# Side chains at the interface of a minibinder and TrpR YerC/YecD

The target was the bacterial protein TrpR YerC/YecD.

Target sequence: MFEPKIRNEQTDLLMEAMQKLQSAEDAYRFFEDICTIAEVKSMAQRIEVARLLRAGVTYQEIAKETGASSATISRVNRALLYGADGYRRVLDALESTEE

Starting binder sequence: SLKEELKAGLRFTDQKKDLLLNAYRNDIKLSPETVKELIALFKAVFDDLLGDDFKKFVKDAKAEAPSAQEALYDIFFFSEDVTKERLAAQ

Backbone model:
Amino acid sequence: MFEPKIRNEQTDLLMEAMQKLQSAEDAYRFFEDICTIAEVKSMAQRIEVARLLRAGVTYQEIAKETGASSATISRVNRALLYGADGYRRVLDALESTEE
Amino acid sequence: SLKEELKAGLRFTDQKKDLLLNAYRNDIKLSPETVKELIALFKAVFDDLLGDDFKKFVKDAKAEAPSAQEALYDIFFFSEDVTKERLAAQ
């Protein structure tokens, strides 16, 4: 059973709101309202780092391709290996819809 | 040889792995003294072995991490990953 470390009343509301997003347009509207451009770019960078790490790309090449710092890459790798399975679940779903 | 030095680096990370993963997974707060000592040990093992990439990573991790213990985790995972990558290239 998954037990979220970040759960509280405010984060529960956030996750409930996320579940109401039914299209890419809904997601863009929501994230543009609640995030800075820098915050969205950081999250997008982390997803790409995770994708490249799963593909076996080296830290050096990931940094070159994404602009991510070594610290960012290491934190994403830690989440992939020992985290809550969030990256794996989303990336698996993305790969399934591509075919 | 470089191959044997990389293997020794991995033996070092293996020795610390149970402590660090247990602390990470269970949110166990290590004392500031323990964190400082462990960071110093990782630097002692990896500064020369991994060179400027590691030194830059440690500097960036200390500047970016929300705490010294988070920087320690970053350093541990980076050291292990890069050492394995370089050993595989041998």
């Amino acid at each position: 059973m998954f037990e979220p470390k970040i759960r509280n009343e405010q984060t529960d509301l956030l996750m409930e709101a996320m579940q109401k997003l039914q299209s890419a347009e809904d997601a863009y509207r929501f994230f543009e309202d609640i995030c800075t451009i820098a915050e969205v770019k950081s999250m997008a960078q982390r997803i790409e780092v995770a994708r490249l790490l799963r593909a076996g790309v080296t830290y050096q090449e990931i940094a070159k391709e994404t602009g991510a710092s070594s610290a960012t890459i290491s934190r994403v790798n830690r989440a992939l290996l020992y985290g809550a399975d969030g990256y794996r679940r989303v990336l698996d779903a993305l790969e399934s819809t591509e075919e | 040889s470089l191959k044997e030095e990389l293997k020794a680096g991995l033996r070092f990370t293996d020795q610390k792995k149970d402590l660090l993963l247990n602390a990470y997974r269970n949110d166990i707060k290590l004392s500031p003294e323990t964190v400082k000592e462990l960071i110093a040990l990782f630097k002692a093992v990896f500064d020369d072995l991994l060179g400027d990439d590691f030194k830059k990573f440690v500097k960036d991790a200390k500047a970016e991490a929300p705490s010294a213990q988070e920087a320690l985790y970053d350093i541990f995972f980076f050291s292990e990953d890069v050492t394995k990558e370089r050993l595989a290239a041998q």

All structures and binding outcomes here came from computed predictions of the interface, and none was checked by experiment.

## Helices 3 and 4 against target Y59 and S70 to R75

We begin on the binder's helix 4 with D81→G, which left predicted affinity about the same. D81 had rested against target Y59 and hydrogen-bonded to target Y59 and N77. The glycine could not be placed reliably, so contacts did not explain the tolerance. The starting design remained the running best.

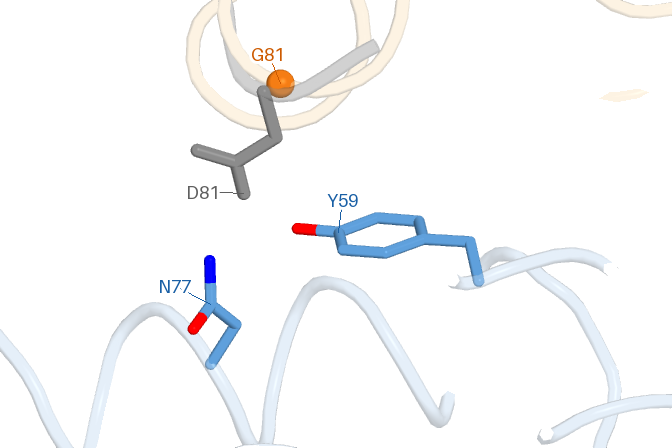
D81→G beside target Y59 and N77, with the old side chain in gray, the new residue in orange and target residues in blue. The close-ups each come from a single predicted structure, whose polar contacts are dashed; the text follows the consensus of the predictions, so the two can differ.

With E64→W, on helix 3, predicted affinity was lower. The glutamate had formed a salt bridge with target R75, while the tryptophan's position was uncertain. Either the missing charge or the added bulk could have been responsible.

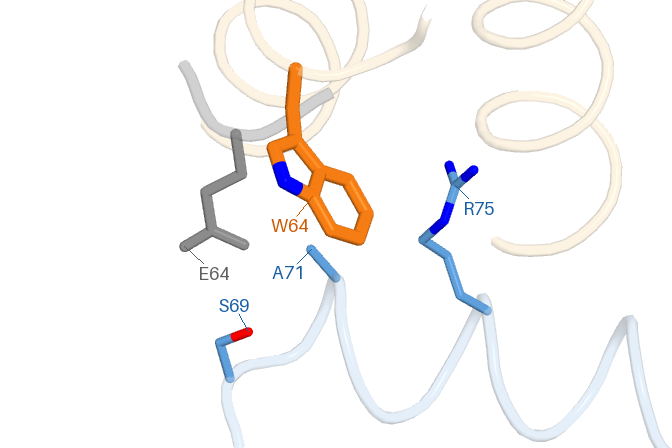
E64→W near target S69, A71 and R75.

Back on helix 4, D81→Q made little difference to predicted affinity and was not kept. Glutamine still lay against target Y59 but lacked the aspartate's hydrogen bonds, suggesting that these were dispensable. Elsewhere, binder E85 gained a hydrogen bond to the Y59 backbone, and binder E64 lost its salt bridge.

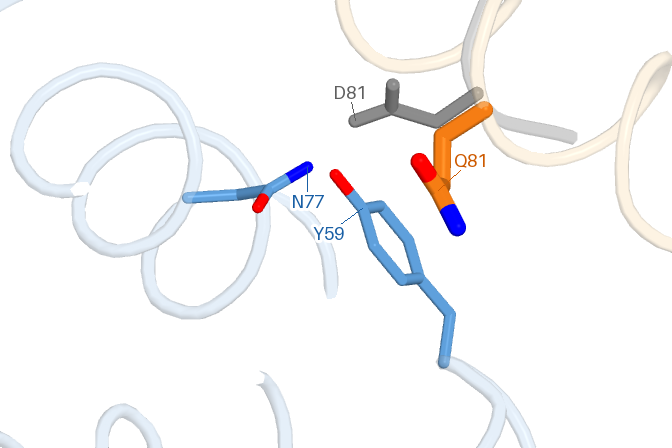
D81→Q with target Y59 and N77.

F57→L, on helix 3, gave higher predicted affinity and became the running best. Phenylalanine had touched target S70, A71 and S74, whereas leucine touched only S70 and A71. On helix 4, binder F78 gained a backbone hydrogen bond to target S74, binder Y73 met target R78, and binder V82 met target Y59. The smaller side chain may have let that helix settle closer. The E64 salt bridge disappeared here too, which made bulk the likelier trouble with tryptophan at 64.

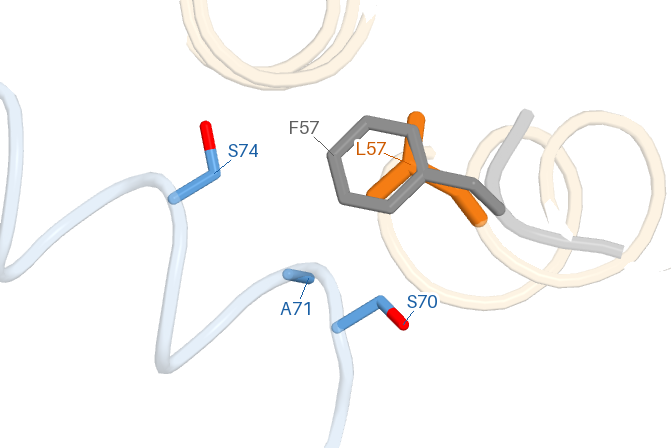
F57→L alongside target S70, A71 and S74.

## Around target Y82

Predicted affinity fell with F77→D, on helix 4. The phenylalanine had lain against target R78 and Y82. Aspartate formed a salt bridge with R78 but left Y82, and although binder Y73 gained a backbone hydrogen bond, binder F78 lost its own. Apparently a new charge pair could not replace nonpolar packing here.

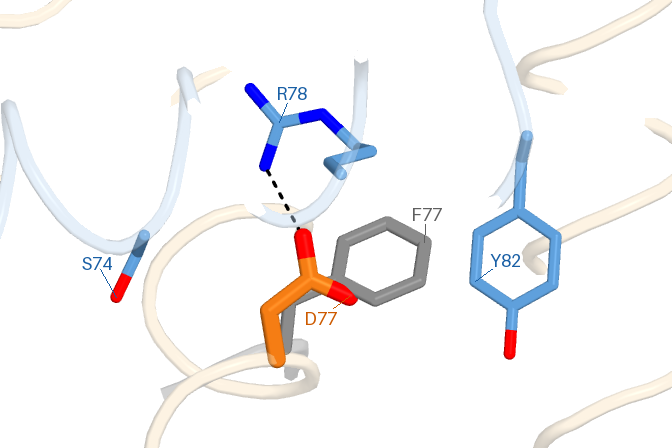
F77→D among target S74, R78 and Y82.

On helix 1, R25→G also lowered predicted affinity. Arginine had leaned on target Y82, whereas glycine made no lasting contact, and the bond from binder F78 to target S74 was lost again. Glycine has no side chain to pack and tends to destabilize helices, so both effects may have contributed.

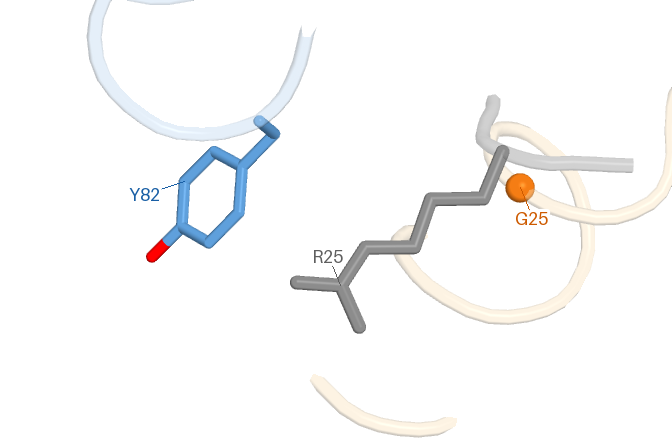
R25→G next to target Y82.

One helical turn away, L21→V raised predicted affinity and joined L57 in the running best. Both side chains touched target Y82, and the only new contact was a backbone hydrogen bond from binder E70 to target R78. The shorter valine may have allowed a closer fit, though the local contacts gave no clear reason.

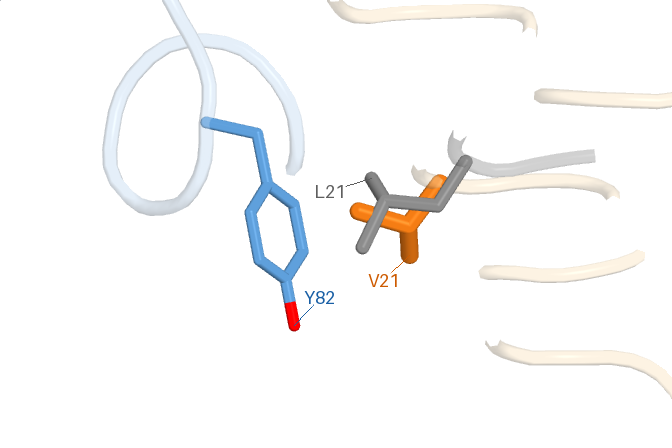
L21→V next to target Y82.

## Helix 4 and the loop facing target K5

The variant carrying F78→I, on helix 4, had far lower predicted affinity. F78 had packed against target Y59 and S70, with its backbone bonded to target S74. No reliable placement emerged for isoleucine. A branched aliphatic group is hydrophobic too, but it probably could not supply the reach and flat face of the ring.

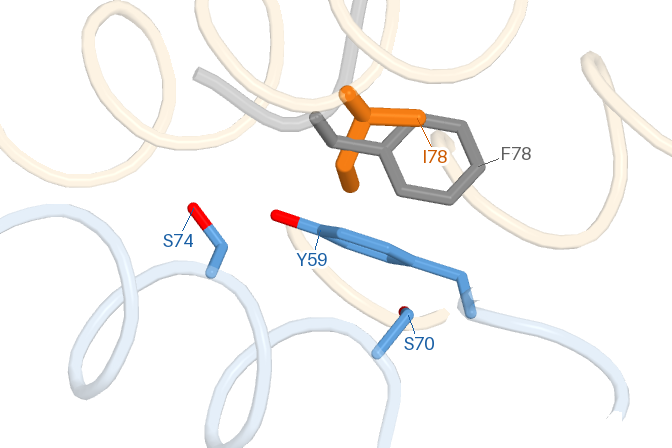
F78→I with target Y59, S70 and S74.

D27→E + E85→N changed the loop after helix 1 together with helix 4, and predicted affinity dropped steeply. At 27, glutamate preserved the packing and salt bridge with target K5. At 85, the shorter asparagine gave up both the contact with target T58 and the hydrogen bond to the target's Y59 backbone. Binder D81 also lost its hydrogen bonds. The contacts cast suspicion on position 85, but neither mutation was tested alone.

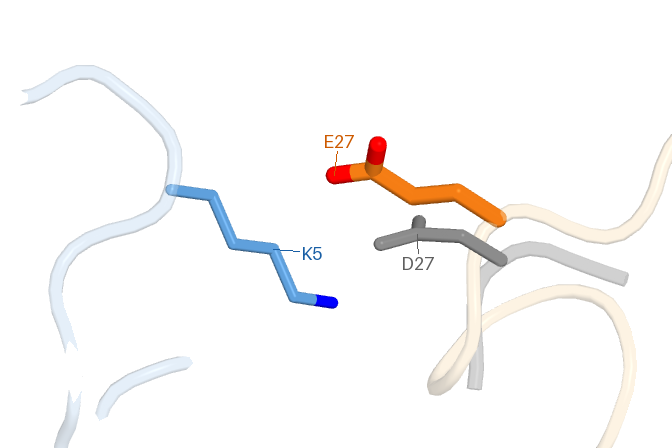
D27→E beside target K5.

Predicted affinity was higher with F77→I, which was carried forward. Isoleucine retained the contacts with target R78 and Y82 and added target S74 and N77. Binder D74 now packed against target R75, although binder E70 lost its backbone bond to R78. A compact, branched side chain seemed to nest against this target helix better than a ring, while offering the nonpolar surface that aspartate had lacked.

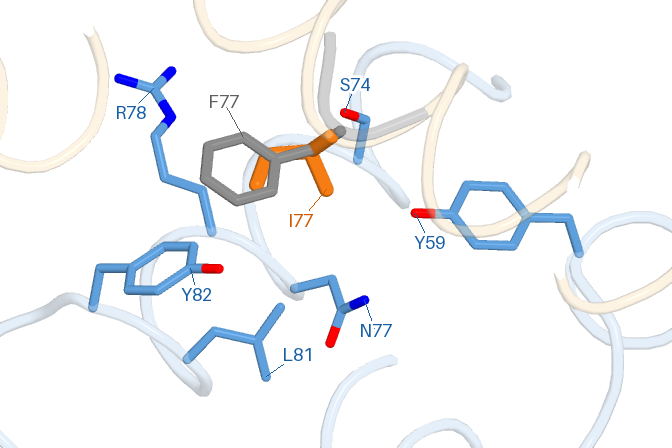
F77→I amid target S74, N77, R78 and Y82.

## Target R78 and the binder helices around it

E70→Y, on helix 4, brought predicted affinity down. The glutamate's salt bridge with target R78 gave way to simple packing, and binder D74 stopped packing against target R75. Aromatic rings can stack on arginine, but this position appeared to prefer a negative charge.

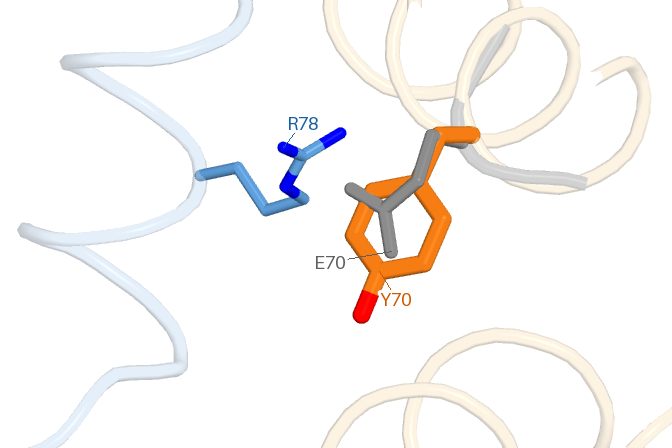
E70→Y beside target R78.

After V35→I, on helix 2, predicted affinity was essentially unchanged, and so the running best kept its valine. Neither residue made a persistent contact with the target, which presumably left the extra carbon little to affect.

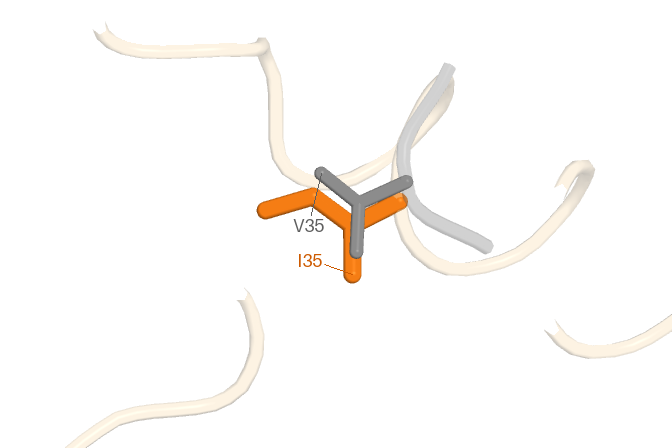
V35→I, with no target residue near enough to be drawn.

I77→D sent predicted affinity far lower. Aspartate touched target S74 and R78 and again formed a salt bridge with the arginine, but the isoleucine's contacts with target N77 and Y82 were gone, as was the backbone bond of binder F78. Partly burying a carboxylate means stripping water from it, a cost that the salt bridge probably did not repay.

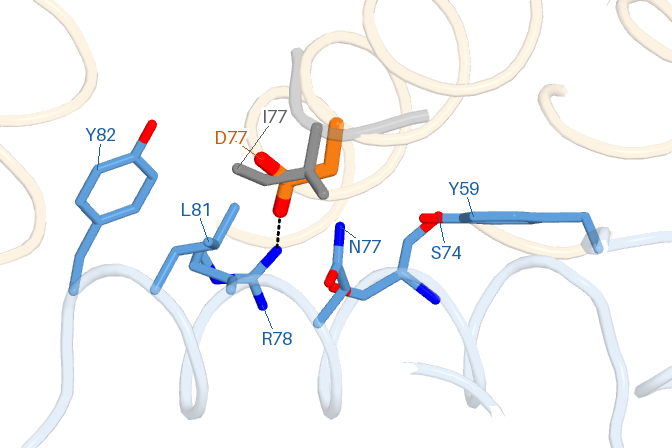
I77→D amid target S74, N77, R78 and Y82.

Y24→S + D60→L, on helices 1 and 3, produced a large fall in predicted affinity. Y24 had covered target R78 and Y82 and made a backbone hydrogen bond to target K5, while D60 had only grazed target S69 and A71. Neither replacement could be positioned with confidence. Losing the tyrosine ring was a plausible cause, but its effect could not be separated from the change at 60.

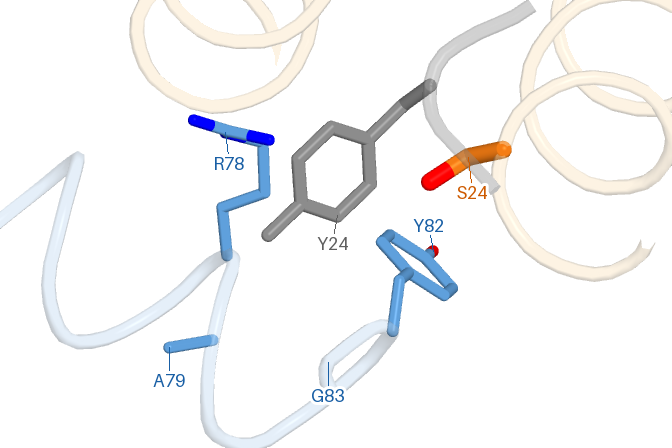
Y24→S near target R78, A79, Y82 and G83.

With E70→L, predicted affinity came out lower. Leucine made a backbone hydrogen bond to target R78 but could form no salt bridge, and binder D74 again lost its packing against target R75. As with tyrosine, the missing charge was the likely explanation.

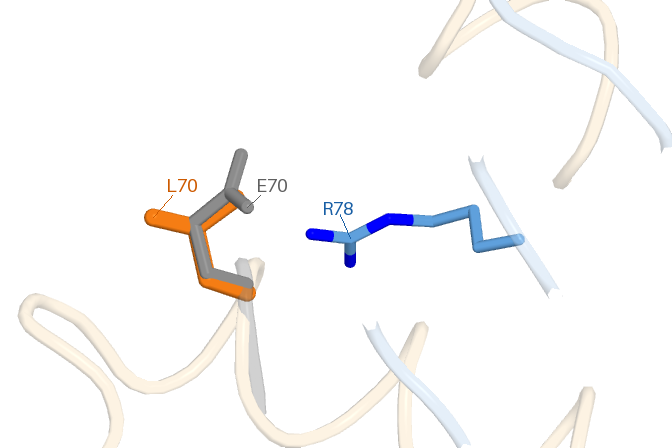
E70→L beside target R78.

## Along helix 4, between target Y59 and R78

The pair Y73→F + D81→Q raised predicted affinity, and both mutations entered the running best. Phenylalanine kept the tyrosine's contact with target R78, and glutamine stayed against target Y59 without the aspartate's hydrogen bonds. No new contact explained the gain, though shedding a hydroxyl and a charge may have made this face easier to bury. D81→Q alone had been neutral, but in a different background, so the credit stayed with the pair.

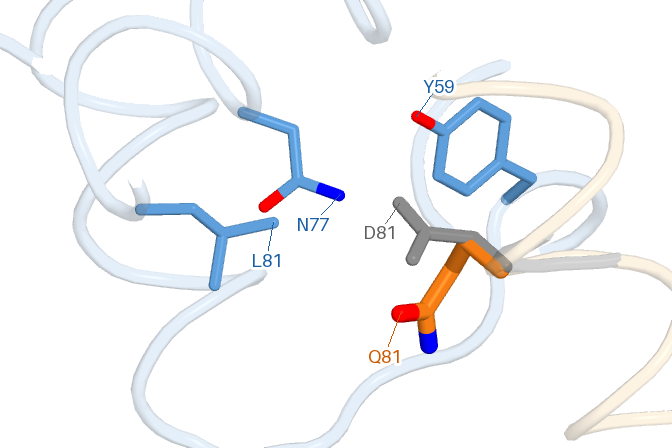
D81→Q near target Y59, N77 and L81.

Predicted affinity declined with E85→L. Glutamate had touched target T58 and hydrogen-bonded to the backbone of target Y59, and leucine did neither. Binder F78 lost contact with target S70, and binder Q81 with Y59, while binder K17 reached target Y82 and binder I77 reached target L81. This shift suggested that E85 had been tethering its end of the helix.

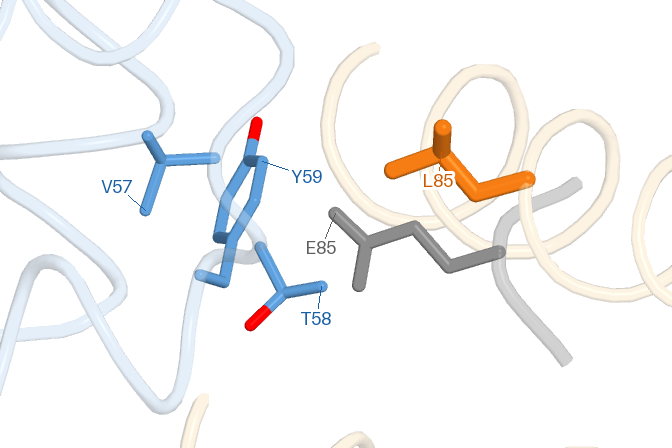
E85→L alongside target V57, T58 and Y59.

The variant with E70→M likewise had lower predicted affinity. Methionine is flexible and close to glutamate in length, yet it offered target R78 only a backbone hydrogen bond in place of the salt bridge. Aromatic, branched and flexible replacements had now all fallen short, which pointed to charge more than shape.

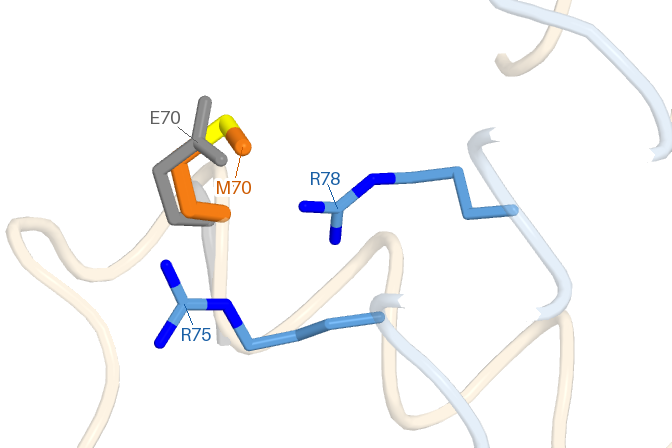
E70→M with target R75 and R78.

## Helix 1 and the loop near target R75

R25→D + P66→Y left predicted affinity far lower. On helix 1, R25 had packed against target Y82, hydrogen-bonded to that residue's backbone and made a backbone hydrogen bond to target K5. Aspartate merely brushed those residues. In the loop before helix 4, tyrosine lost the proline's faint contact with target R75, and binder D74 no longer packed there. The result agreed with the earlier cost of removing R25, but replacing the proline may also have disturbed the loop.

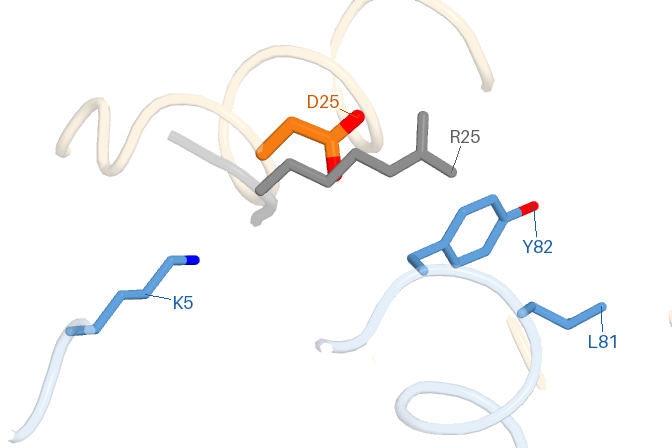
R25→D near target K5, L81 and Y82.

## The whole interface

The best design overall carried L21→V + F57→L + Y73→F + F77→I + D81→Q. Its predicted affinity was far higher than that of the starting design, and its interface was modelled with confidence.

Final binder sequence: SLKEELKAGLRFTDQKKDLLVNAYRNDIKLSPETVKELIALFKAVFDDLLGDDFKKLVKDAKAEAPSAQEALFDIFIFSEQVTKERLAAQ

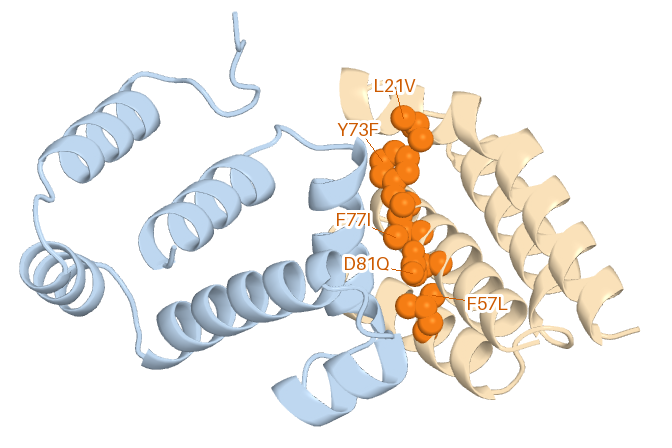
The final complex, with the target in pale blue, the binder in pale orange and the side chains that differ from the start as orange spheres.

So what did this target want from a binder? The predictions favored close packing around target R78 and Y82, supplied by compact V21 and I77, the rings of Y24 and F73, and the long side chain of R25. They preferred leucine to phenylalanine at binder position 57, against target S70 and A71, but phenylalanine to isoleucine at 78, against target Y59 and S70. Among nonpolar residues, the favored shape depended on the site.

Around that packing, the favored designs kept acidic side chains: E70 for target R78, and E85 for the backbone of target Y59. Binder D27 paired with target K5, and binder D74 with target R75 and R78, although the need for those charges was never tested. Binder positions 35 and 81 tolerated the changes tried.

The predictions argued against aspartate at 77, even with its salt bridge, against uncharged residues at 70, and against leucine at 85, glycine at 25 and tryptophan at 64. On the less direct evidence of paired mutations, they also discouraged shorter polar side chains at 24, 25 and 85.